# Substitutions in a nanobody against a molybdopterin synthase subunit

The target was the molybdopterin synthase sulfur carrier subunit from Gammaproteobacteria.

Target sequence: MTITILFFAQTRERLQCSQLEWPLEQSMDVRSLIETLIAQHPHWKDILHEKLLCAVNQTLVDPLHILNAGDEVAFFPPVTGG

Starting nanobody (VHH), numbered sequentially along the chain: QVQLQESGGGLVQPGGSLRLSCAASGFTFKRATMGWFRQAPGKEREFVAASLGIINRTNYADSVKGRFTISTDNAKNTVYLQMNSLNSGDTAVYYCAADTDFSEYYYRPEVYDYWGQGTQVTVSS

The two are predicted to dock like this:
């Protein structure tokens, strides 16, 4: 039971990681996923604590969105508004 | 290897409609940003419309907003541009472009790594 985590743009470049397959062993939201990623990759803390946008299955979501098996979870920097 | 092939161009009378298609291969289409650009003779390539696959969002140049609609069919790896209420200012070669990363600058041709060959649209009375 896994999800696919994708990193784009400057987030991808700074993490030097474009994609991860991640075991989803218990129910969690996007916020909890970020903290779990930091726990396993402590050097990612400053990058993942910056303001990031998240899309799940091509839909922008907030940090409390609950993840399901098979989800594609994308992280990327905020778009600068006009 | 990425390939983009536009089709559907042609000659149309003012006020008419055309639908352009761009068949894509060689990348994960549903995640890509797909753009349409156009270039009239002696002018620079200009932004028309984009579909941001990562966030399922569309954006349009002001000059075409309300008249053109970009859409995608992920099963066919195809992006479309429905062009309505055409006028002579819409005459150009139309190009399909793909960005397989994500960029806030979807309106800039420089962020797109892959381009089709173009299809001519001519609006004349």
């Amino acid at each position: 039971m896994t999800i696919t985590i994708l990193f784009f743009a400057q987030t991808r470049e700074r993490l030097q990681c474009s994609q991860l397959e991640w075991p989803l062993e218990q129910s969690m939201d996007v916020r909890s996923l970020i903290e779990t990623l930091i726990a396993q990759h402590p050097h990612w803390k400053d990058i993942l604590h910056e303001k990031l946008l998240c899309a799940v299955n091509q839909t922008l979501v907030d940090p409390l969105h609950i993840l399901n098996a098979g989800d594609e979870v994308a992280f990327f920097p905020p778009v600068t508004g006009g | 290897q990425v390939q983009l092939q536009e089709s559907g161009g042609g000659l149309v009378q003012p006020g008419g409609s055309l639908r352009l298609s761009c068949a894509a291969s060689g990348f994960t289409f549903k995640r890509a940003t797909m753009g349409w650009f156009r270039q009239a003779p002696g002018k620079e390539r200009e932004f028309v419309a984009a579909s941001l696959g990562i966030i399922n969002r569309t954006n349009y140049a002001d000059s075409v907003k309300g008249r053109f609609t970009i859409s995608t069919d992920n099963a066919k790896n195809t992006v479309y541009l429905q062009m309505n209420s055409l006028n002579s200012g819409d005459t150009a070669v139309y190009y399909c472009a793909a960005d397989t990363d994500f960029s806030e600058y979807y309106y800039r041709p420089e962020v797109y790594d892959y381009w089709g060959q173009g299809t001519q649209v001519t609006v004349s009375s």

All structures and outcomes described here were predicted by a model, and none was verified by measurement.

Design 1. I54->W put a large aromatic side chain into CDR2 of the starting nanobody, the first parent. That parent had no reliable placement on the target, so the contacts of I54 were unknown. Predicted affinity decreased. The variant could not be placed either, leaving the loss unexplained, and isoleucine stayed.

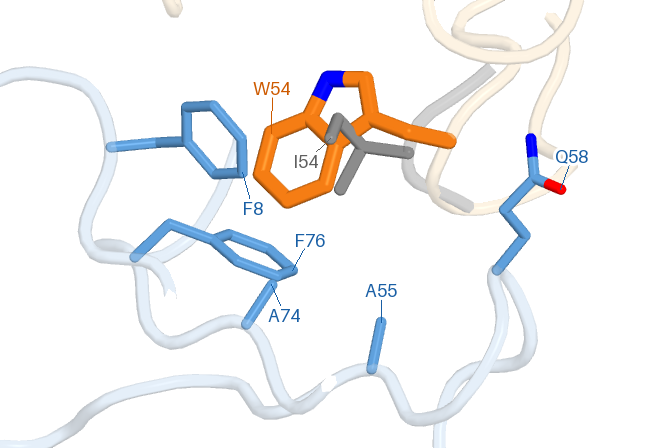
I54->W near target F8, A74 and F76, with the old side chain gray, the new one orange and target residues blue. The close-ups each come from a single predicted structure, whose polar contacts are dashed; the discussion ignores those that don't recur across predictions.

Design 2. I55->H + D101->M made a CDR2 position more polar and removed a negative charge from CDR3, at sites with no known partners. The pair was predicted to impair binding and was dropped. No dependable complex emerged, and neither substitution could be singled out.

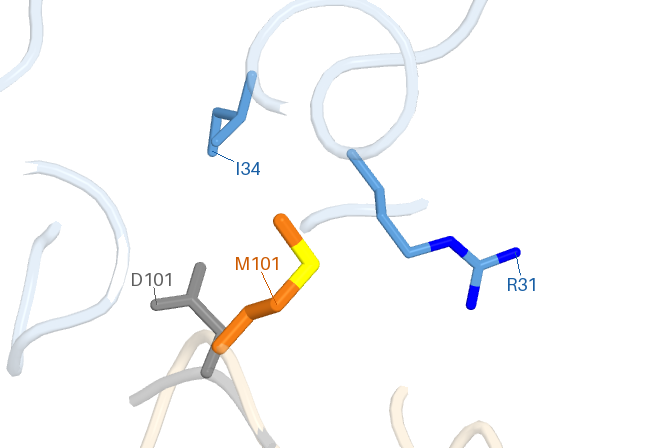
D101->M near target R31 and I34, with the old binder laid onto the new pose.

Design 3. N56->D exchanged a CDR2 amide, its contacts undefined, for an acid of similar shape. The result was a decrease in predicted affinity, so asparagine remained. The added charge may have been unwelcome, but the model was too uncertain to show why.

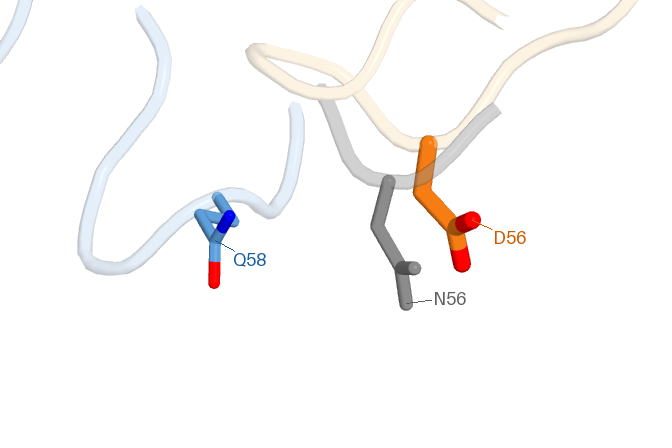
N56->D beside target Q58.

Design 4. N56->Q + D101->T lengthened the same amide and replaced the CDR3 acid with a small, neutral side chain. Neither old residue had assignable contacts. Predicted affinity decreased and the parent stood. With the binding mode still unresolved, no structural cause could be given.

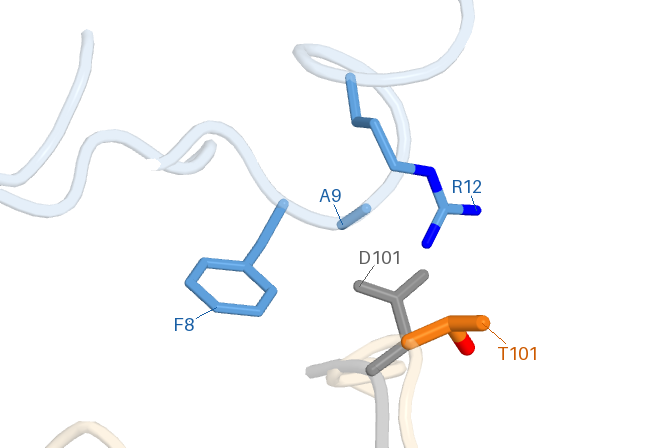
D101->T with target F8, A9 and R12.

Design 5. K30->R swapped one positive side chain for another in CDR1, where the lysine's partners were unknown. It was predicted to improve binding, and this design became the parent. The nanobody now took a well-defined position, with R30 forming a salt bridge to target E72 and a hydrogen bond from its own backbone to target Q58. Arginine reaches farther than lysine and offers a flat array of hydrogen-bond donors, which probably suited the carboxylate on this target strand.

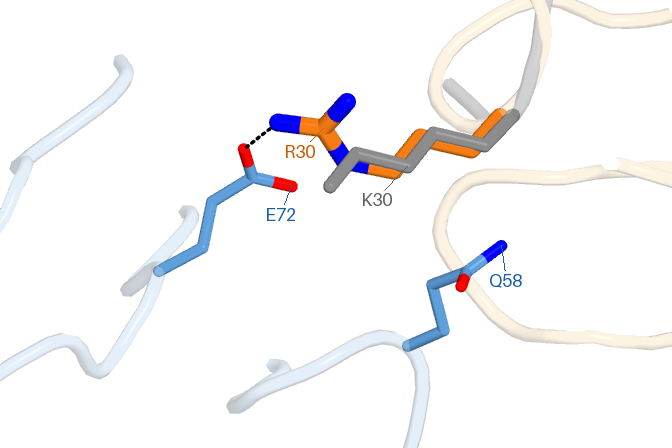
K30->R with target Q58 and E72.

Design 6. I54->Q + T100->V was made on the parent carrying R30. Binder I54 had rested against target F8 and F76, while T100 in CDR3 only grazed F8. Predicted affinity decreased sharply, and the pair was discarded. The model no longer settled on a complex. A polar amide plausibly made a poor cover for the aromatic rings, although the valine could also have contributed.

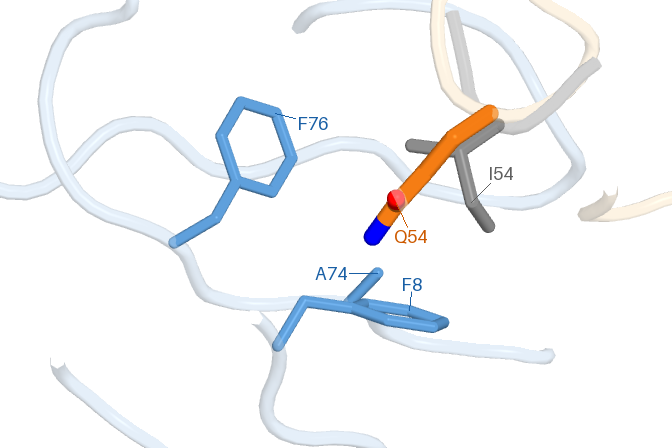
I54->Q near target F8, A74 and F76, with the variant laid onto the parent's pose.

Design 7. N56->G + D101->G removed two side chains. Binder N56 had lain against target Q58, and D101 had made a salt bridge with target R12 and a hydrogen bond to the backbone of target A9. The combination was predicted to impair binding severely and was not kept. Placement became unreliable, perhaps because those contacts were gone or because glycine loosened the loops.

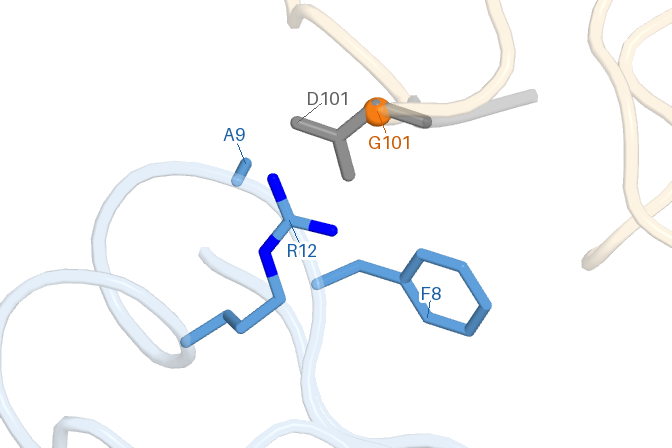
D101->G with target F8, A9 and R12.

Design 8. R30->L + F102->Y replaced the arginine that engaged target E72 and Q58, and added a hydroxyl to a CDR3 ring nestled among target F8, F76 and V79. A large decrease in predicted affinity left the parent in place. No trustworthy interface remained. Leucine could not form the salt bridge, and the hydroxyl may have been costly to bury, but the two effects were not separable.

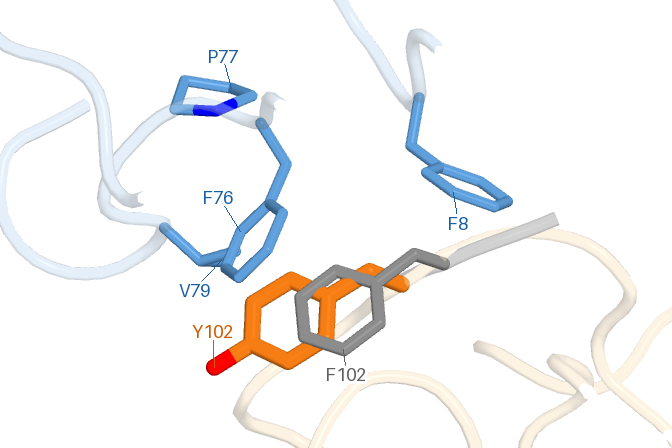
F102->Y among target F8, F76, P77 and V79.

Design 9. R30->N changed only the arginine, which had bridged to target E72 and bonded through its backbone to target Q58. This was predicted to impair binding, and R30 was retained. The variant lacked a clear docking position. Since neither lysine nor this short, neutral amide matched arginine, both reach and the guanidinium group probably mattered here.

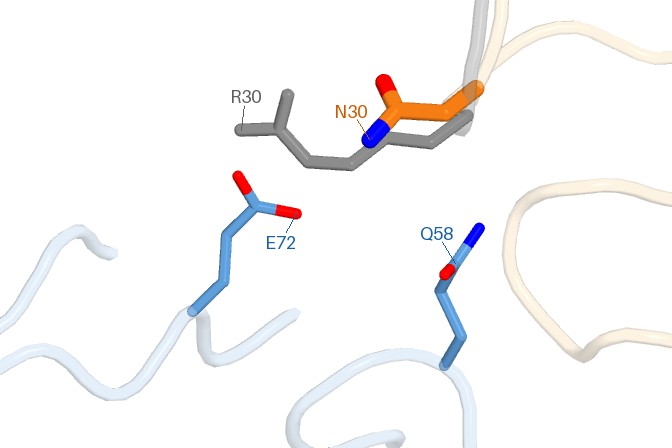
R30->N with target Q58 and E72.

Design 10. R31->K altered the neighboring CDR1 arginine, which had leaned on target L6 and formed its own salt bridge with target E72. Predicted affinity decreased greatly, so the parent was kept. The nanobody could no longer be positioned with confidence. Positive charge alone was evidently insufficient, but the contacts did not explain so large a loss.

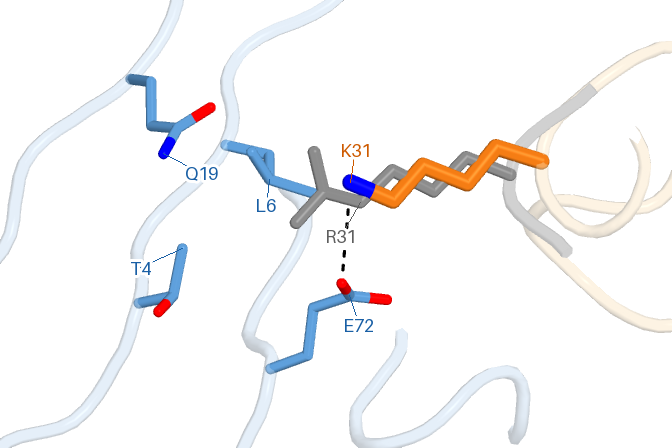
R31->K with target T4, L6, Q19 and E72.

Design 11. G53->D + E104->Y added an acid to CDR2 and traded one in CDR3 for an aromatic ring. The backbone of G53 had hydrogen-bonded to target Q58, while E104 had touched target V79 and bonded to the backbone of target T80. Together the substitutions were predicted to impair binding greatly, and both were dropped. The resulting complex was uncertain. Either the new charge or the bulky ring might have been hard to accommodate.

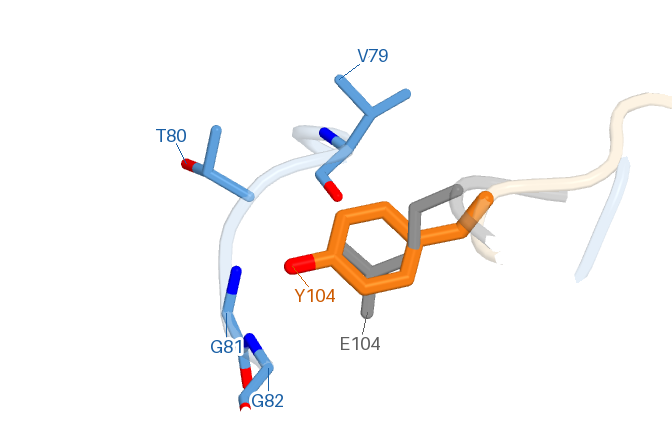
E104->Y near target V79, T80, G81 and G82, with the variant laid onto the parent's pose.

Design 12. F102->I + Y105->Q removed two aromatic rings from CDR3. Binder F102 had contacted target F8, F76 and V79, whereas Y105 only brushed target G82. Predicted affinity was about the same, and the parent stayed. I102 kept the contact with F8, and Q105 lightly touched target T80. Elsewhere, binder E104 met target P77, binder Y106 met target V79, and binder N56 left target Q58. Binder D101 now bonded to the backbone of target A9 through its own backbone instead of its side chain. These adjustments may have offset the lost aromatic packing.

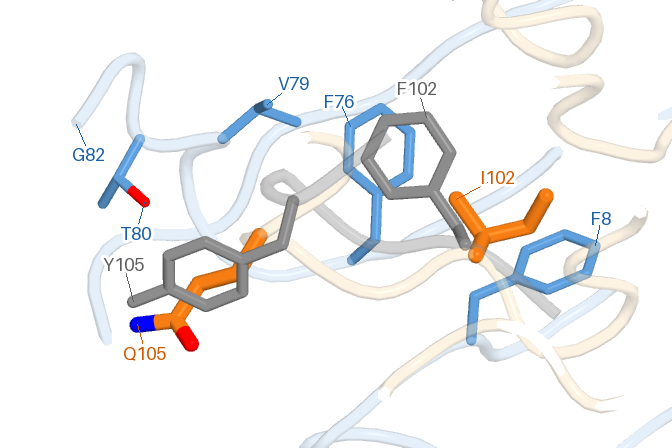
F102->I + Y105->Q with target F8, F76, V79, T80 and G82.

Design 13. R31->L put a hydrophobic side chain where arginine had contacted target L6 and paired with target E72. Little changed in predicted affinity, and the substitution was not carried forward. L31 lay against target Q58 and E72, while binder F102 lost contact with target F8. The salt bridge from position 31 therefore seemed dispensable, perhaps because leucine's packing compensated. Why lysine had fared so much worse remained unclear.

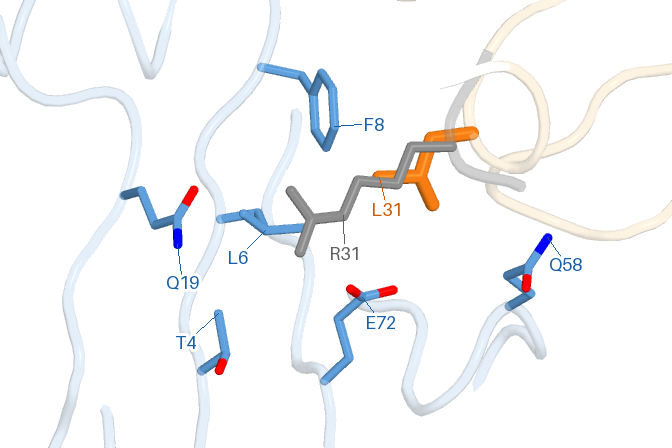
R31->L with target L6, F8, Q19, Q58 and E72.

Design 14. E104->N shortened and neutralized the residue that had touched target V79 and hydrogen-bonded to the backbone of target T80. Binding was predicted to be essentially unchanged, and the parent stood. N104 still rested on V79 but lacked the hydrogen bond. Either that bond was worth little, or removing a charge beside a nonpolar surface repaid its loss.

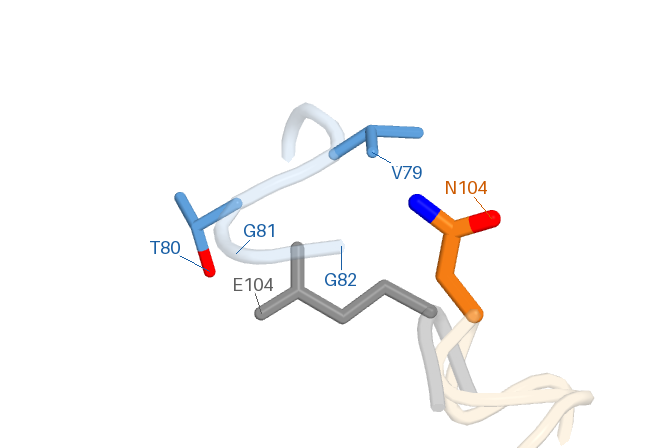
E104->N with target V79, T80, G81 and G82.

Design 15. D101->L placed a nonpolar side chain of similar shape where aspartate had engaged target R12 and the backbone of target A9. Predicted affinity decreased steeply, and aspartate was kept. The model found no dependable arrangement for the variant. Leucine's side chain could supply neither the salt bridge nor the hydrogen bond, so this single substitution suggested that D101 was a polar anchor.

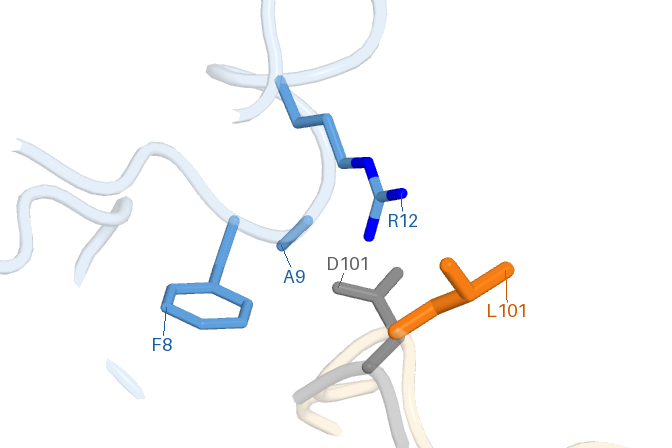
D101->L with target F8, A9 and R12.

Design 16. E104->Q removed the charge but kept the length of the glutamate that had contacted target V79 and the backbone of target T80. Predicted affinity increased greatly, making this the new parent, with both R30 and Q104. The glutamine packed against target F76 and V79 and hydrogen-bonded to the backbone of target P77. Binder R31 gained a hydrogen bond to target Q19, and binder D101 gained a backbone-to-backbone bond with target A9, while binder F102 lost contact with V79. Proline's backbone offers only a carbonyl acceptor, to which an amide can donate and a charged glutamate cannot. Asparagine had the same amide chemistry but was probably too short to reach.

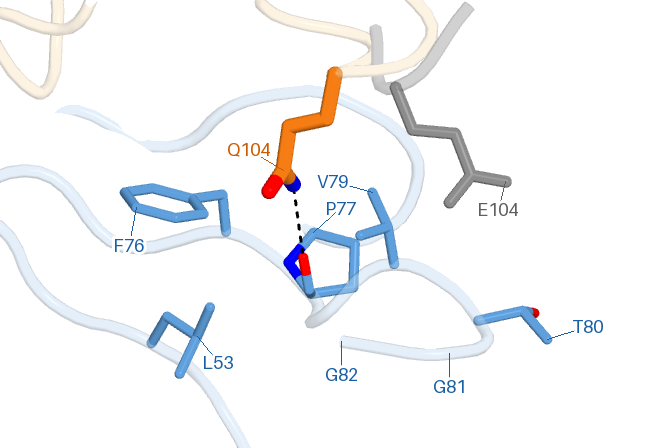
E104->Q with target L53, F76, P77, V79 and T80.

Design 17. I54->L + D101->G reshaped the side chain lying on target F8 and F76 and removed the CDR3 aspartate's side chain. D101 had bonded to target A9 and paired with target R12, while also sitting near the like-charged target E13. The pair was predicted to impair binding severely and was discarded. No reliable complex remained. Given design 15, loss of the aspartate was the likelier cause, outweighing any relief from E13.

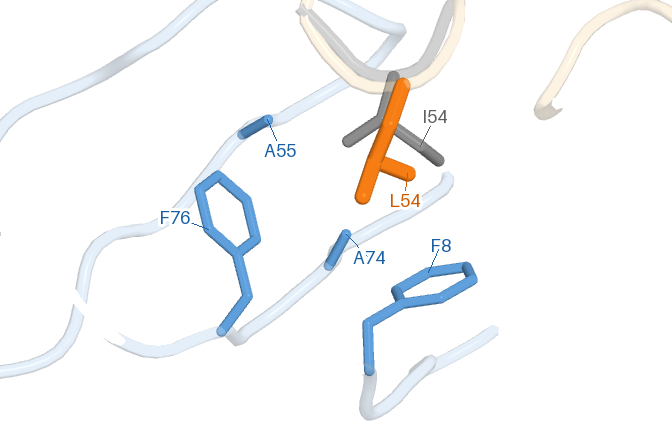
I54->L with target F8, A55, A74 and F76.

Design 18. G53->H + I54->L changed adjacent CDR2 residues. The backbone of G53 had bonded to target Q58, and I54 had covered target F8 and F76. An increase in predicted affinity made this design the parent. H53 preserved the backbone bond, and L54 reached target A74 as well as both rings. Leucine's different branching may have filled the hydrophobic patch better, but the gain could not be assigned to either substitution alone.

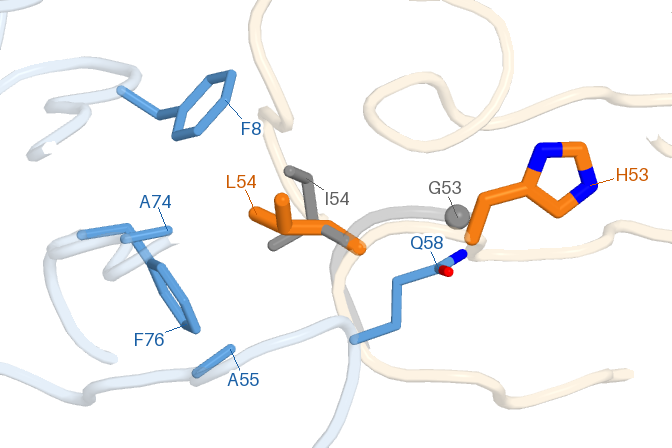
G53->H + I54->L with target F8, A55, Q58, A74 and F76.

Design 19. Y105->F removed the hydroxyl from a CDR3 ring that, in this parent, rested on target V79. Predicted affinity held roughly steady, and tyrosine stayed. F105 made the same contact, suggesting that the hydroxyl contributed little.

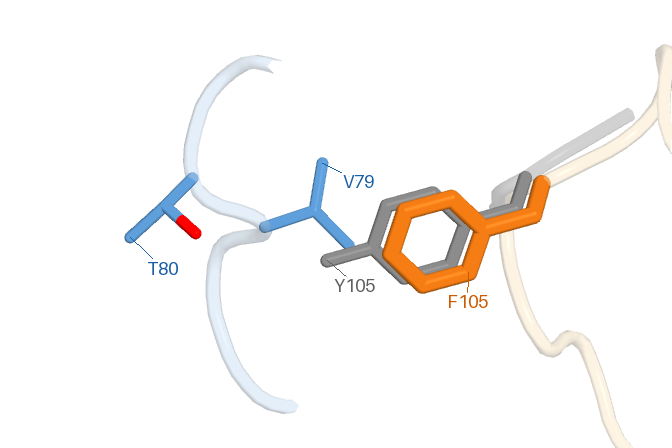
Y105->F with target V79 and T80.

The best design overall was design 18, carrying K30->R + G53->H + I54->L + E104->Q. Its predicted affinity was far higher than that of the starting nanobody, and its interface was modelled with confidence.

Final sequence: QVQLQESGGGLVQPGGSLRLSCAASGFTFRRATMGWFRQAPGKEREFVAASLHLINRTNYADSVKGRFTISTDNAKNTVYLQMNSLNSGDTAVYYCAADTDFSQYYYRPEVYDYWGQGTQVTVSS

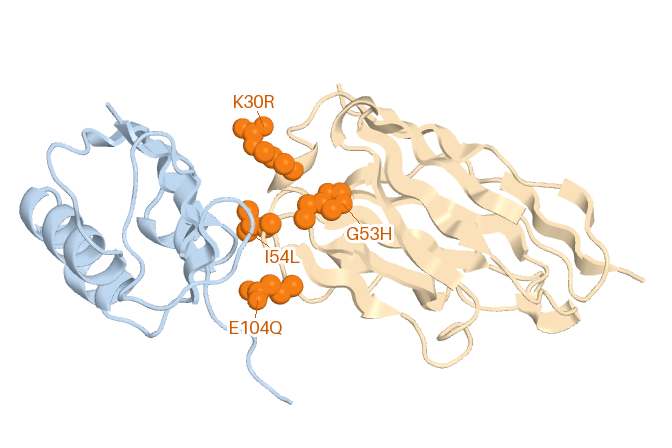
The final complex, with the target pale blue, the binder pale orange and the side chains that differ from the start as orange spheres.

Against this target, the predictions favored nonpolar cover for the strand residues F8, A74 and F76. Binder L54, adopted together with H53, and F102 supplied it, alongside I55, which lay on target L60 and F76. Designs that made position 54 or 102 more polar fared much worse, though each carried a second substitution.

Around that patch, the predictions favored arginine at binder position 30 for target E72, aspartate at 101 for target R12 and the A9 backbone, and glutamine at 104 as a neutral donor long enough to reach the backbone of target P77. Binder position 31 accepted arginine or leucine, and 105 accepted tyrosine or phenylalanine. The clearest things to avoid were lysine or asparagine at 30, lysine at 31, and loss of the aspartate at 101.